# Side-chain changes in a nanobody against dihydrofolate reductase

The target is dihydrofolate reductase from Blattabacterium.

Target sequence: MKIVLIAAISENGFIGKNNQLMWHLPNDLKRFKNLTMGETIIMGRKTFESIGKILPKRKNIILTKNKMNFLYLKNKKNIRIVSSIKEIENLTCKKIFVIGGEKTYASTIEKANIIELTLIHKKFHGDTKFPKIDTKKWKKTCEFVYEKDKYHLFNYSFIRFERKK

Starting nanobody, numbered sequentially along the chain: EVQLVESGGGVVQPGGSLRLSCAASGFTLSDYDMYWYRQAAGIERELIASILRSGNRAYVDSVKGRFTISRDNSENTMYLQMNSLRAEDTGLYYCTASPLTSPFFGDDPYYYWGQGTLVTVSS

In silico complex, binder last:
Amino acid sequence: MKIVLIAAISENGFIGKNNQLMWHLPNDLKRFKNLTMGETIIMGRKTFESIGKILPKRKNIILTKNKMNFLYLKNKKNIRIVSSIKEIENLTCKKIFVIGGEKTYASTIEKANIIELTLIHKKFHGDTKFPKIDTKKWKKTCEFVYEKDKYHLFNYSFIRFERKK
Amino acid sequence: EVQLVESGGGVVQPGGSLRLSCAASGFTLSDYDMYWYRQAAGIERELIASILRSGNRAYVDSVKGRFTISRDNSENTMYLQMNSLRAEDTGLYYCTASPLTSPFFGDDPYYYWGQGTLVTVSS
């Protein structure tokens, strides 16, 4: 099973503020959809609550210590509630996408194989961060740089990191 | 039904000010990311300002320091205060809202759009 972290971060490492994004990047949202459609996604409780619903056409896994708060989802399609990462290790899926938030990224990065990162070329004042990407463990294997345009107020890059052997 | 109605456009001399309003109905404005776009004659629409649910505001370089986006949740209305207006600010101004679920799904509209309000800056 391959574990892929997918995240957007500011130059100063923030992923969000008050459980919300600090930028509007339509092309990153399209990329997120294209990478995750038909796949298994895992997220923390706060990320699920900020999205507000089960993402369609994907297997949604919510990581939470308090499963009781999510019993109303028990019979819904394409959703699973787990209390630890160990509960997903025996899944038969080839790929799992970790989509946030701060604690979920931090608890999964050491087991991850790929980081699909969007870097926004601006510093923001956020309250949640992405884990430090250790260049001794991670190699940048792909980078596409994009400039502002009529729909994007910031420059940004799509960067793939792969774990070194 | 979700509806956005812009108002406040008009004719103004260079250096003047206008305040645009975008009244929302059918949804709670604070649950959405909100934007202003403008369209000059013969040009594609461009994003000029955003106010996100996080509270973050951003502007295109050409209006930064002159325009201020804001919202009033009690009135369910977004505003664009436009100061130091220039001839190149002439155009049709649209407000838009992005539903919480739209960026991650294929079925919902990505944006809701108003009909636009015309701003003319001429001497």

All structures and binding outcomes described here are computed rather than measured.

## F104G and Y110E

In the nanobody's CDR3 loop, F104 rests against target F32 and L55, and Y110 against target H24. With glycine and glutamate in their places, predicted binding is essentially unchanged, so the starting design remains the current lead.

G104 only grazes target F32, and E110 has no lasting contact. The contacts do not explain why removing both rings costs so little.

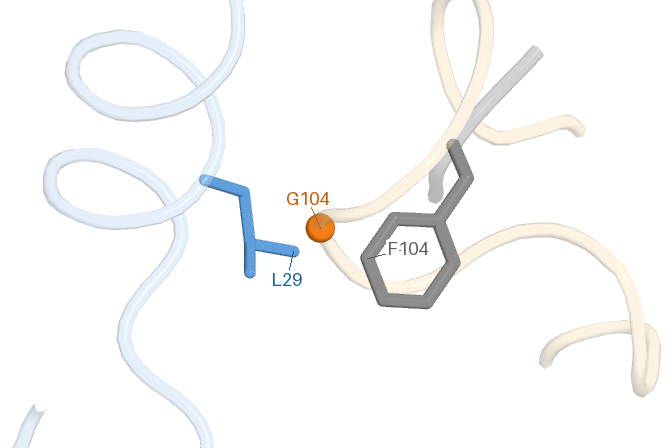
F104G near target L29, with the old binder laid onto the new pose, the old side chain gray, the new residue orange and the target blue. In every panel, a dashed line is a polar contact in that particular model; the text goes by what most predictions agree on, which may be fewer bonds.

## F105E and Y110V

This variant replaces CDR3's F105, which lies against target K53 and L55, and Y110, which meets target H24. It scores about level with the current lead and is not kept.

E105 forms a salt bridge with target K53 and touches target P56, while V110 loses contact. Binder G106 gains a backbone hydrogen bond to target K33. The new polar interactions may offset the lost packing.

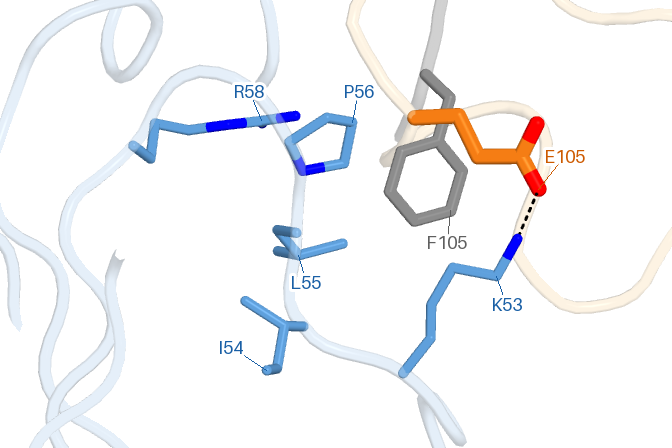
F105E beside target K53, L55, P56 and R58.

## L52Y

L52, in CDR2, sits against target M22 and W23. Changing it to tyrosine is predicted to impair binding severely, and leucine stays.

The variant cannot be placed reliably on the target, so its contacts are unknown. A rigid, hydroxyl-bearing ring may be too large for a space that suits leucine.

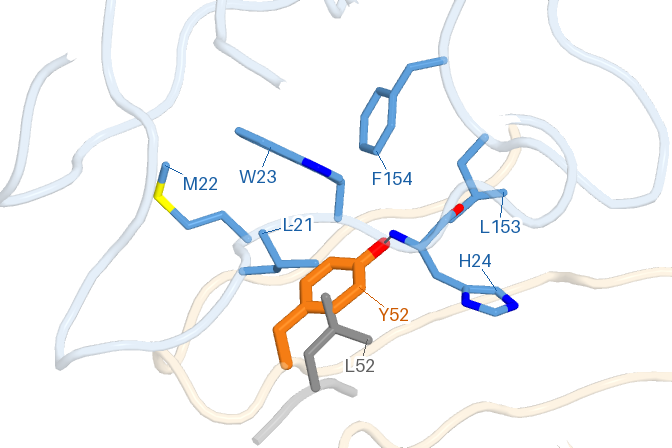
L52Y with target L21, M22, W23 and H24.

## A58D

A58, a small CDR2 residue touching target F154, becomes aspartate. Predicted binding is improved, and this variant becomes the current lead.

D58 keeps the contact with target F154 and forms a salt bridge with target K122. Binder K64 also ceases to lie close to that lysine. The likely benefit is electrostatic: a positive target residue now has an acidic partner in place of a like-charged neighbor.

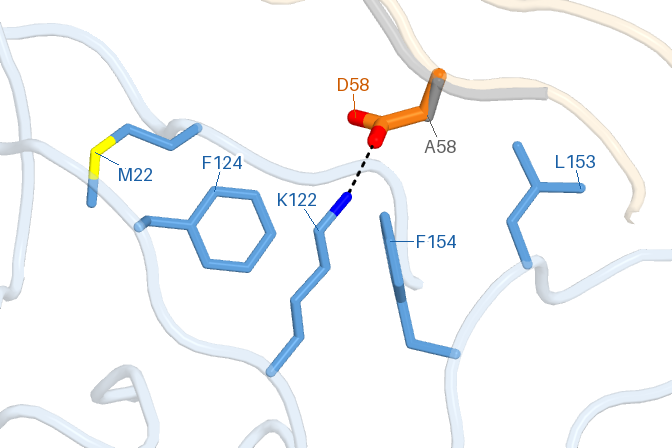
A58D among target K122, F124, L153 and F154.

## S54V, L100S and T101Y

In CDR2, S54 hydrogen-bonds to the backbone of target L21. In CDR3, L100 has no steady partner and T101 touches target I51. The variant changing all three is superior by the score and becomes the current lead, retaining D58.

V54 lies against target K17 and Q20, S100 hydrogen-bonds to target Q20, and Y101 spans target I51 and K53. Nearby, binder N56 trades packing against target M22 for a hydrogen bond to its backbone. Broader packing and new polar contacts probably outweigh the loss of S54's bond, but no change can be credited alone.

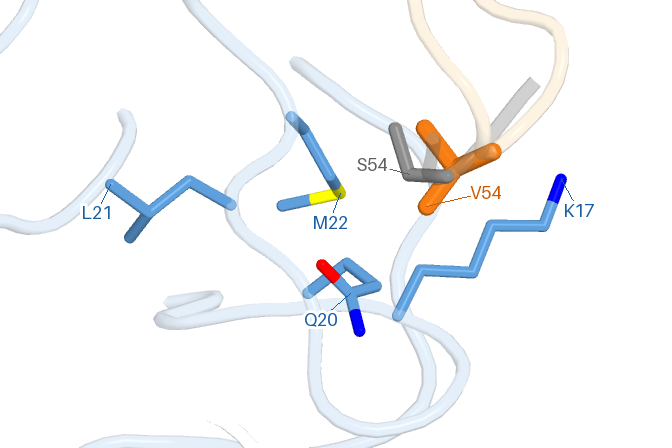
S54V beside target K17, Q20, L21 and M22.

## L52M

Methionine replaces the CDR2 leucine that contacts target M22 and W23. Predicted binding is about the same, and the current lead keeps L52.

M52 preserves both contacts and reaches target H24, but binder Y110 loses its hold on that histidine and binder N56 loses its hydrogen bond. A flexible hydrophobic chain appears to fit, with gains and losses roughly balancing.

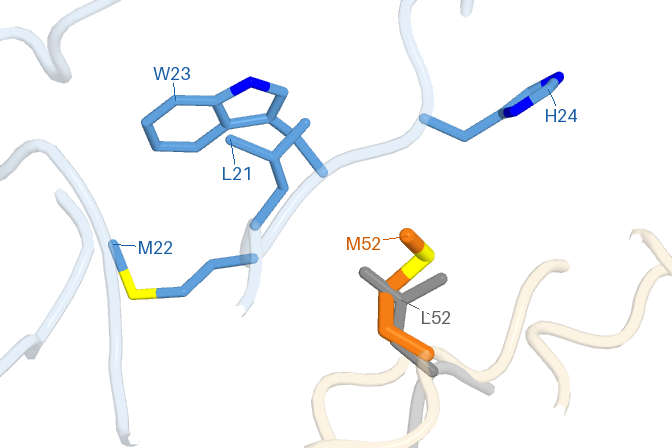
L52M with target L21, M22, W23 and H24.

## L52F and F105N

Here L52, against target M22 and W23, becomes phenylalanine, while F105, against target K53, L55 and P56, becomes asparagine. Predicted binding is reduced, and neither change is carried forward.

F52 adds contact with target H24, but N105 retains only target P56. Framework residue E44 also loses its salt bridge with target K150. Either a poorly fitting ring in CDR2 or thinner packing in CDR3 could be responsible.

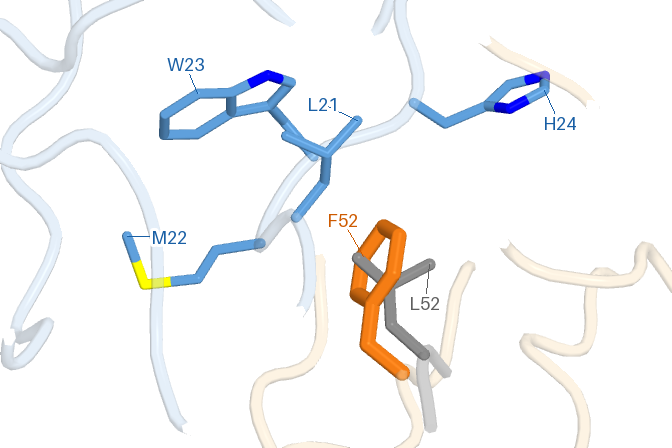
L52F beside target M22, W23 and H24.

## L52M and S102R

Methionine at position 52, where leucine meets target M22 and W23, is now paired with arginine at S102, a CDR3 residue with no regular target contact. The score hardly moves, and the current lead stands.

M52 again extends to target H24, while R102 finds no partner. The added charge probably matters little because it does not engage the target.

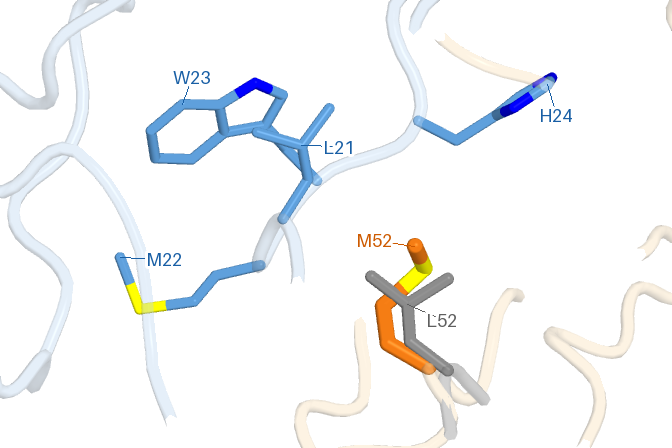
L52M in the variant carrying S102R, with target M22, W23 and H24.

## L52M and G106D

L52M, next to target M22 and W23, is combined with a change at CDR3's G106, which only brushes target K33. Predicted binding is effectively unchanged, and the variant is set aside.

M52 makes the same contacts as before, and D106 forms no salt bridge with target K33. Simply placing an acid near a lysine seems insufficient; the charged groups presumably have to meet.

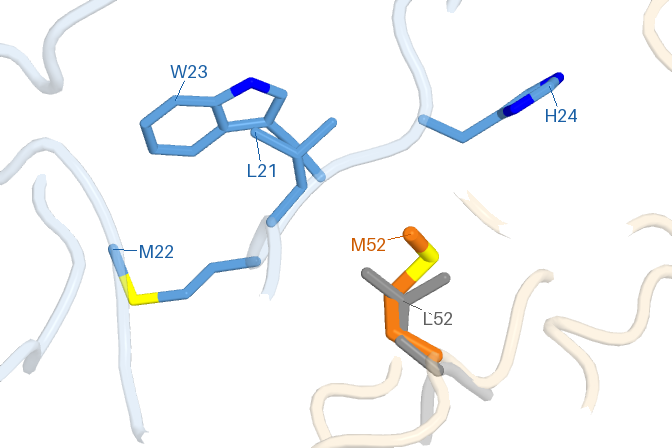
L52M in the variant carrying G106D, with target M22, W23 and H24.

## L52M, P99D and G106D

P99D joins the same pair of changes. In the current lead, CDR3's P99 makes no persistent contact, L52 meets target M22 and W23, and G106 skims target K33. This variant is neither superior nor inferior by the score and is not adopted.

D99 stays unengaged, D106 remains marginal, and M52 adds target H24 as binder N56 again loses its hydrogen bond. Both acids seem too peripheral to matter much.

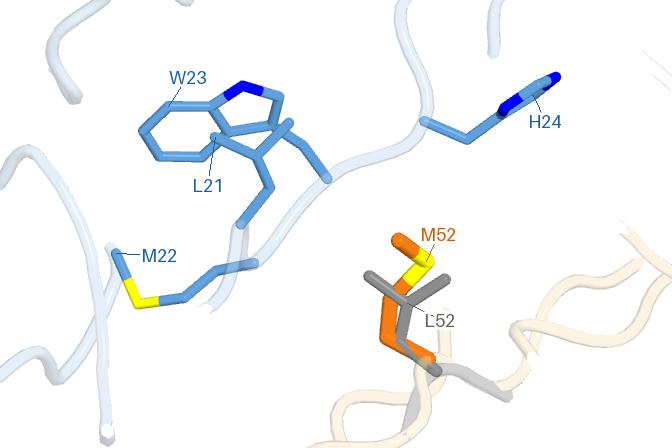
L52M in the variant carrying P99D and G106D, with target L21 through H24.

## Y59W and G106E

Both residues lie at the edge of the interface: Y59 of CDR2 grazes target L153, and G106 grazes target K33. Enlarging them together is predicted to impair binding, so the current lead is retained.

W59 gains nothing, whereas E106 lies along target K33 and K57 and forms a salt bridge with the latter. Binder Y110 loses its hydrogen bond to target H24. The cause is unclear from the contacts, but a new salt bridge evidently does not guarantee a better design.

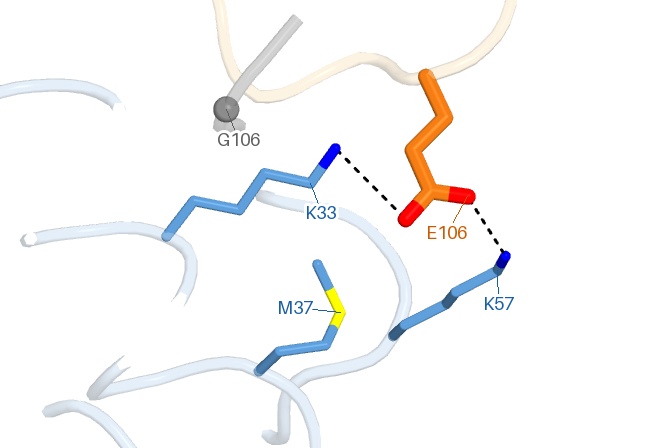
G106E near target K33, M37 and K57, with the old binder laid onto the new pose.

## Y101W and F104M

In CDR3, Y101 contacts target I51 and K53. F104 lies against target F32, I51 and L55 and makes a backbone hydrogen bond to target R58. Substituting tryptophan and methionine is predicted to improve binding, and this variant becomes the current lead.

W101 settles against target L21, S50 and I51, hydrogen-bonding to both the side chain and backbone of that serine. M104 contacts target L29, F32 and L55 and keeps the backbone bond. The indole offers a broad face and a hydrogen-bond donor, while methionine may adapt well to the neighboring hydrophobic patch. Their contributions cannot be separated.

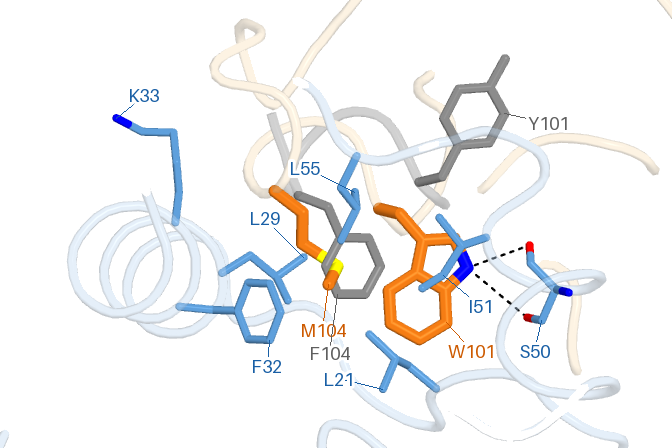
Y101W and F104M among target L21, L29, F32, S50, I51 and L55.

## L52Y, D58G and D107A

In CDR2, L52 rests on target M22 and W23, while D58 pairs with target K122 and touches target F154. CDR3's D107 scarcely reaches target K53. With all three changed, predicted binding is greatly reduced, and the variant is discarded.

No dependable model of the complex emerges. L52Y had the same effect alone and may be enough to explain this one, although removing the D58 salt bridge probably adds to the cost.

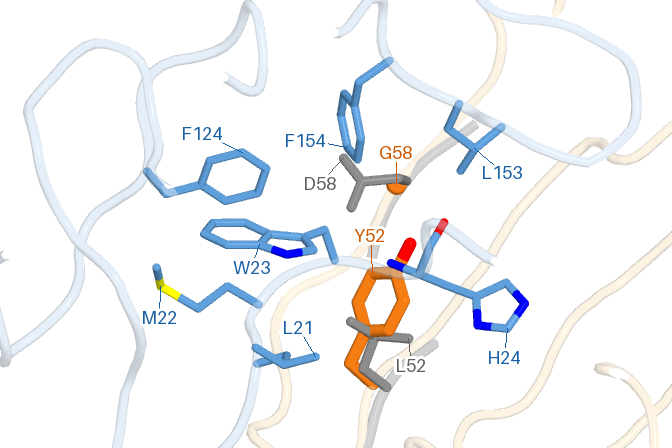
L52Y and D58G with target M22, W23, F124 and F154.

## R57K, W101G and M104H

R57 in CDR2 has no stable target contact. W101 engages target L21, S50 and I51, and M104 engages target L29, F32, L55 and R58. The variant is far inferior by the score, and the current lead stays.

K57 remains unengaged, G101 and H104 make only glancing contacts, and binder P103 leaves target L29. The loss of CDR3's hydrophobic anchoring is a likelier cause than the conservative change at position 57.

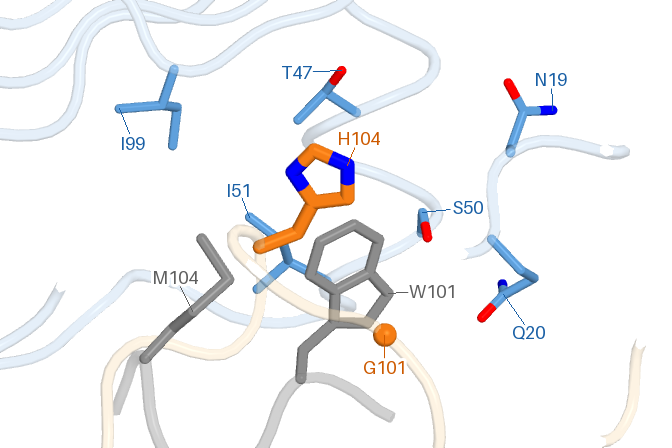
W101G and M104H near target N19, Q20, S50 and I51, with the old binder laid onto the new pose.

## P103W

CDR3's P103 sits against L29 and K30 in a target helix. Tryptophan here reduces predicted binding, so proline is kept.

Despite its size, W103 contacts only target L29, and binder P109 parts from target P26. Proline's compact ring and restricted backbone may hold the loop in a shape that fits the helix.

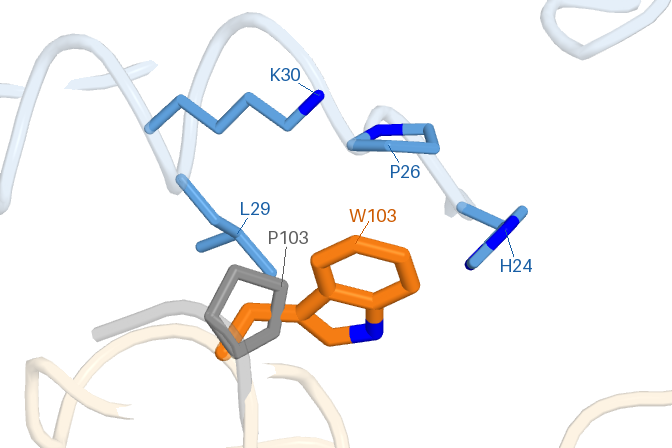
P103W beside target H24, P26, L29 and K30.

## W101L, M104D and F105W

These CDR3 residues cover a largely hydrophobic surface: W101 on target L21, S50 and I51, M104 on target L29, F32 and L55, and F105 on target I51, K53, L55 and P56. Together the changes are predicted to impair binding, and none is kept.

L101 still touches target L21 and I51, but its side chain cannot hydrogen-bond. D104 turns toward target P56 and forms a salt bridge with target K53, while W105 shifts to target F32. The rearrangement suggests that a charge is poorly suited to methionine's former site.

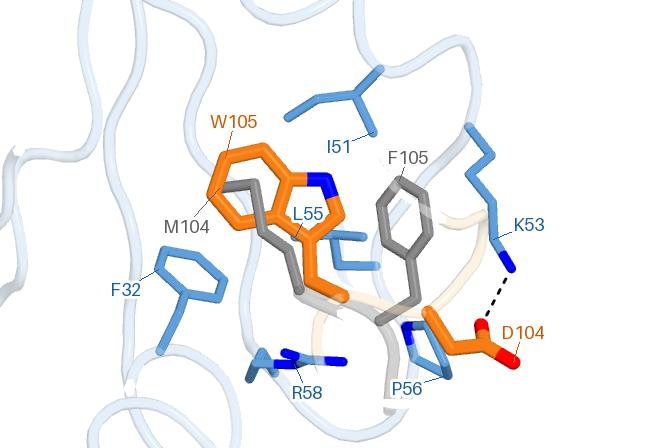
M104D and F105W near target F32, K53, L55 and P56, with the old binder laid onto the new pose.

## M104G and F105Y

M104 gives up the side chain that meets target L29, F32 and L55, while F105, against target I51, K53, L55 and P56, gains a hydroxyl. The result is inferior by the score and does not replace the current lead.

G104 makes only faint contact, Y105 retains just target K53, and binder W101 loses part of its hold on target S50. Glycine at 104 was tolerated in the starting design alongside Y110E, so the cost here may reflect F105Y or a greater reliance on position 104 in the remodelled loop.

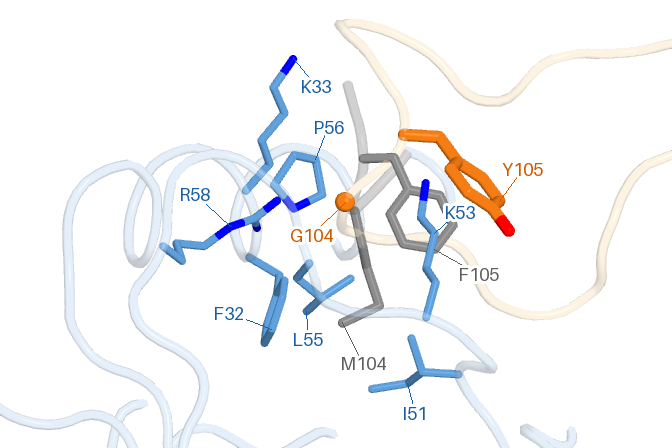
M104G and F105Y with target F32, I51, K53, L55 and P56.

## L52R and F105D

Charged residues replace L52, beside target M22 and W23, and F105, beside target I51, K53, L55 and P56. Predicted binding is sharply reduced, and the current lead is kept.

R52 maintains the packing and hydrogen-bonds to the backbone of target L21 and W23. D105 forms a salt bridge with target K53 but loses target I51 and L55. These new bonds may not repay the cost of removing water from charged groups. Because F105E was tolerated earlier, arginine is the stronger suspect, though this variant does not isolate it.

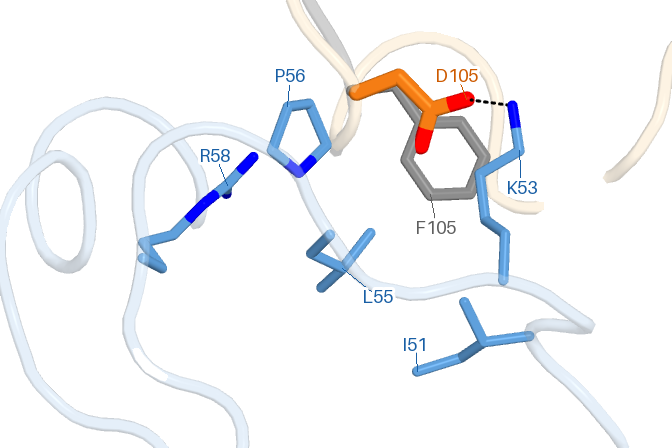
F105D beside target I51, K53, L55 and P56.

## What this target wants from a binder

The best design carries S54V, A58D, L100S, T101W (by way of tyrosine) and F104M. Its modelled interface is confident, and its predicted binding is greatly improved over the start.

Final sequence: EVQLVESGGGVVQPGGSLRLSCAASGFTLSDYDMYWYRQAAGIERELIASILRVGNRDYVDSVKGRFTISRDNSENTMYLQMNSLRAEDTGLYYCTASPSWSPMFGDDPYYYWGQGTLVTVSS

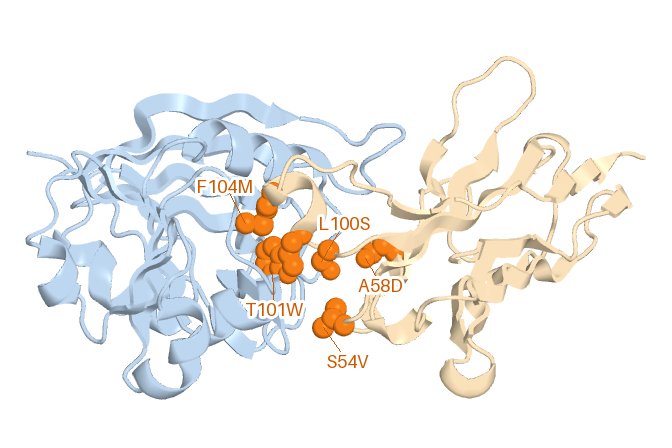
The whole final complex, with the target pale blue, the binder pale orange and the side chains that differ from the start as orange spheres.

In CDR3, the predictions favor hydrophobic side chains over target L21, L29, F32, I51 and L55. The preferred combination has tryptophan at 101, which also hydrogen-bonds to target S50, compact proline at 103, flexible methionine at 104 and phenylalanine at 105. Of these positions, only 103 was tested alone.

In CDR2, they favor a nonaromatic hydrophobic residue at 52, either leucine or methionine, and aspartate at 58 to pair with target K122. Binder V54 and S100, adopted as part of a group, supply packing and hydrogen bonding around target Q20. Binder Y35 on target H24 and the framework contacts with target K148, K150 and Y151 are present in both the starting and final designs, but those binder positions were never varied.

The predictions argue against rings, and probably arginine, at binder position 52, bulk at 103, and stripping the hydrophobic side chains from 101 and 104 together. Extra charges at 99, 102 and 106 bring no predicted gain in the combinations tried, and neither do salt bridges obtained at the expense of hydrophobic packing.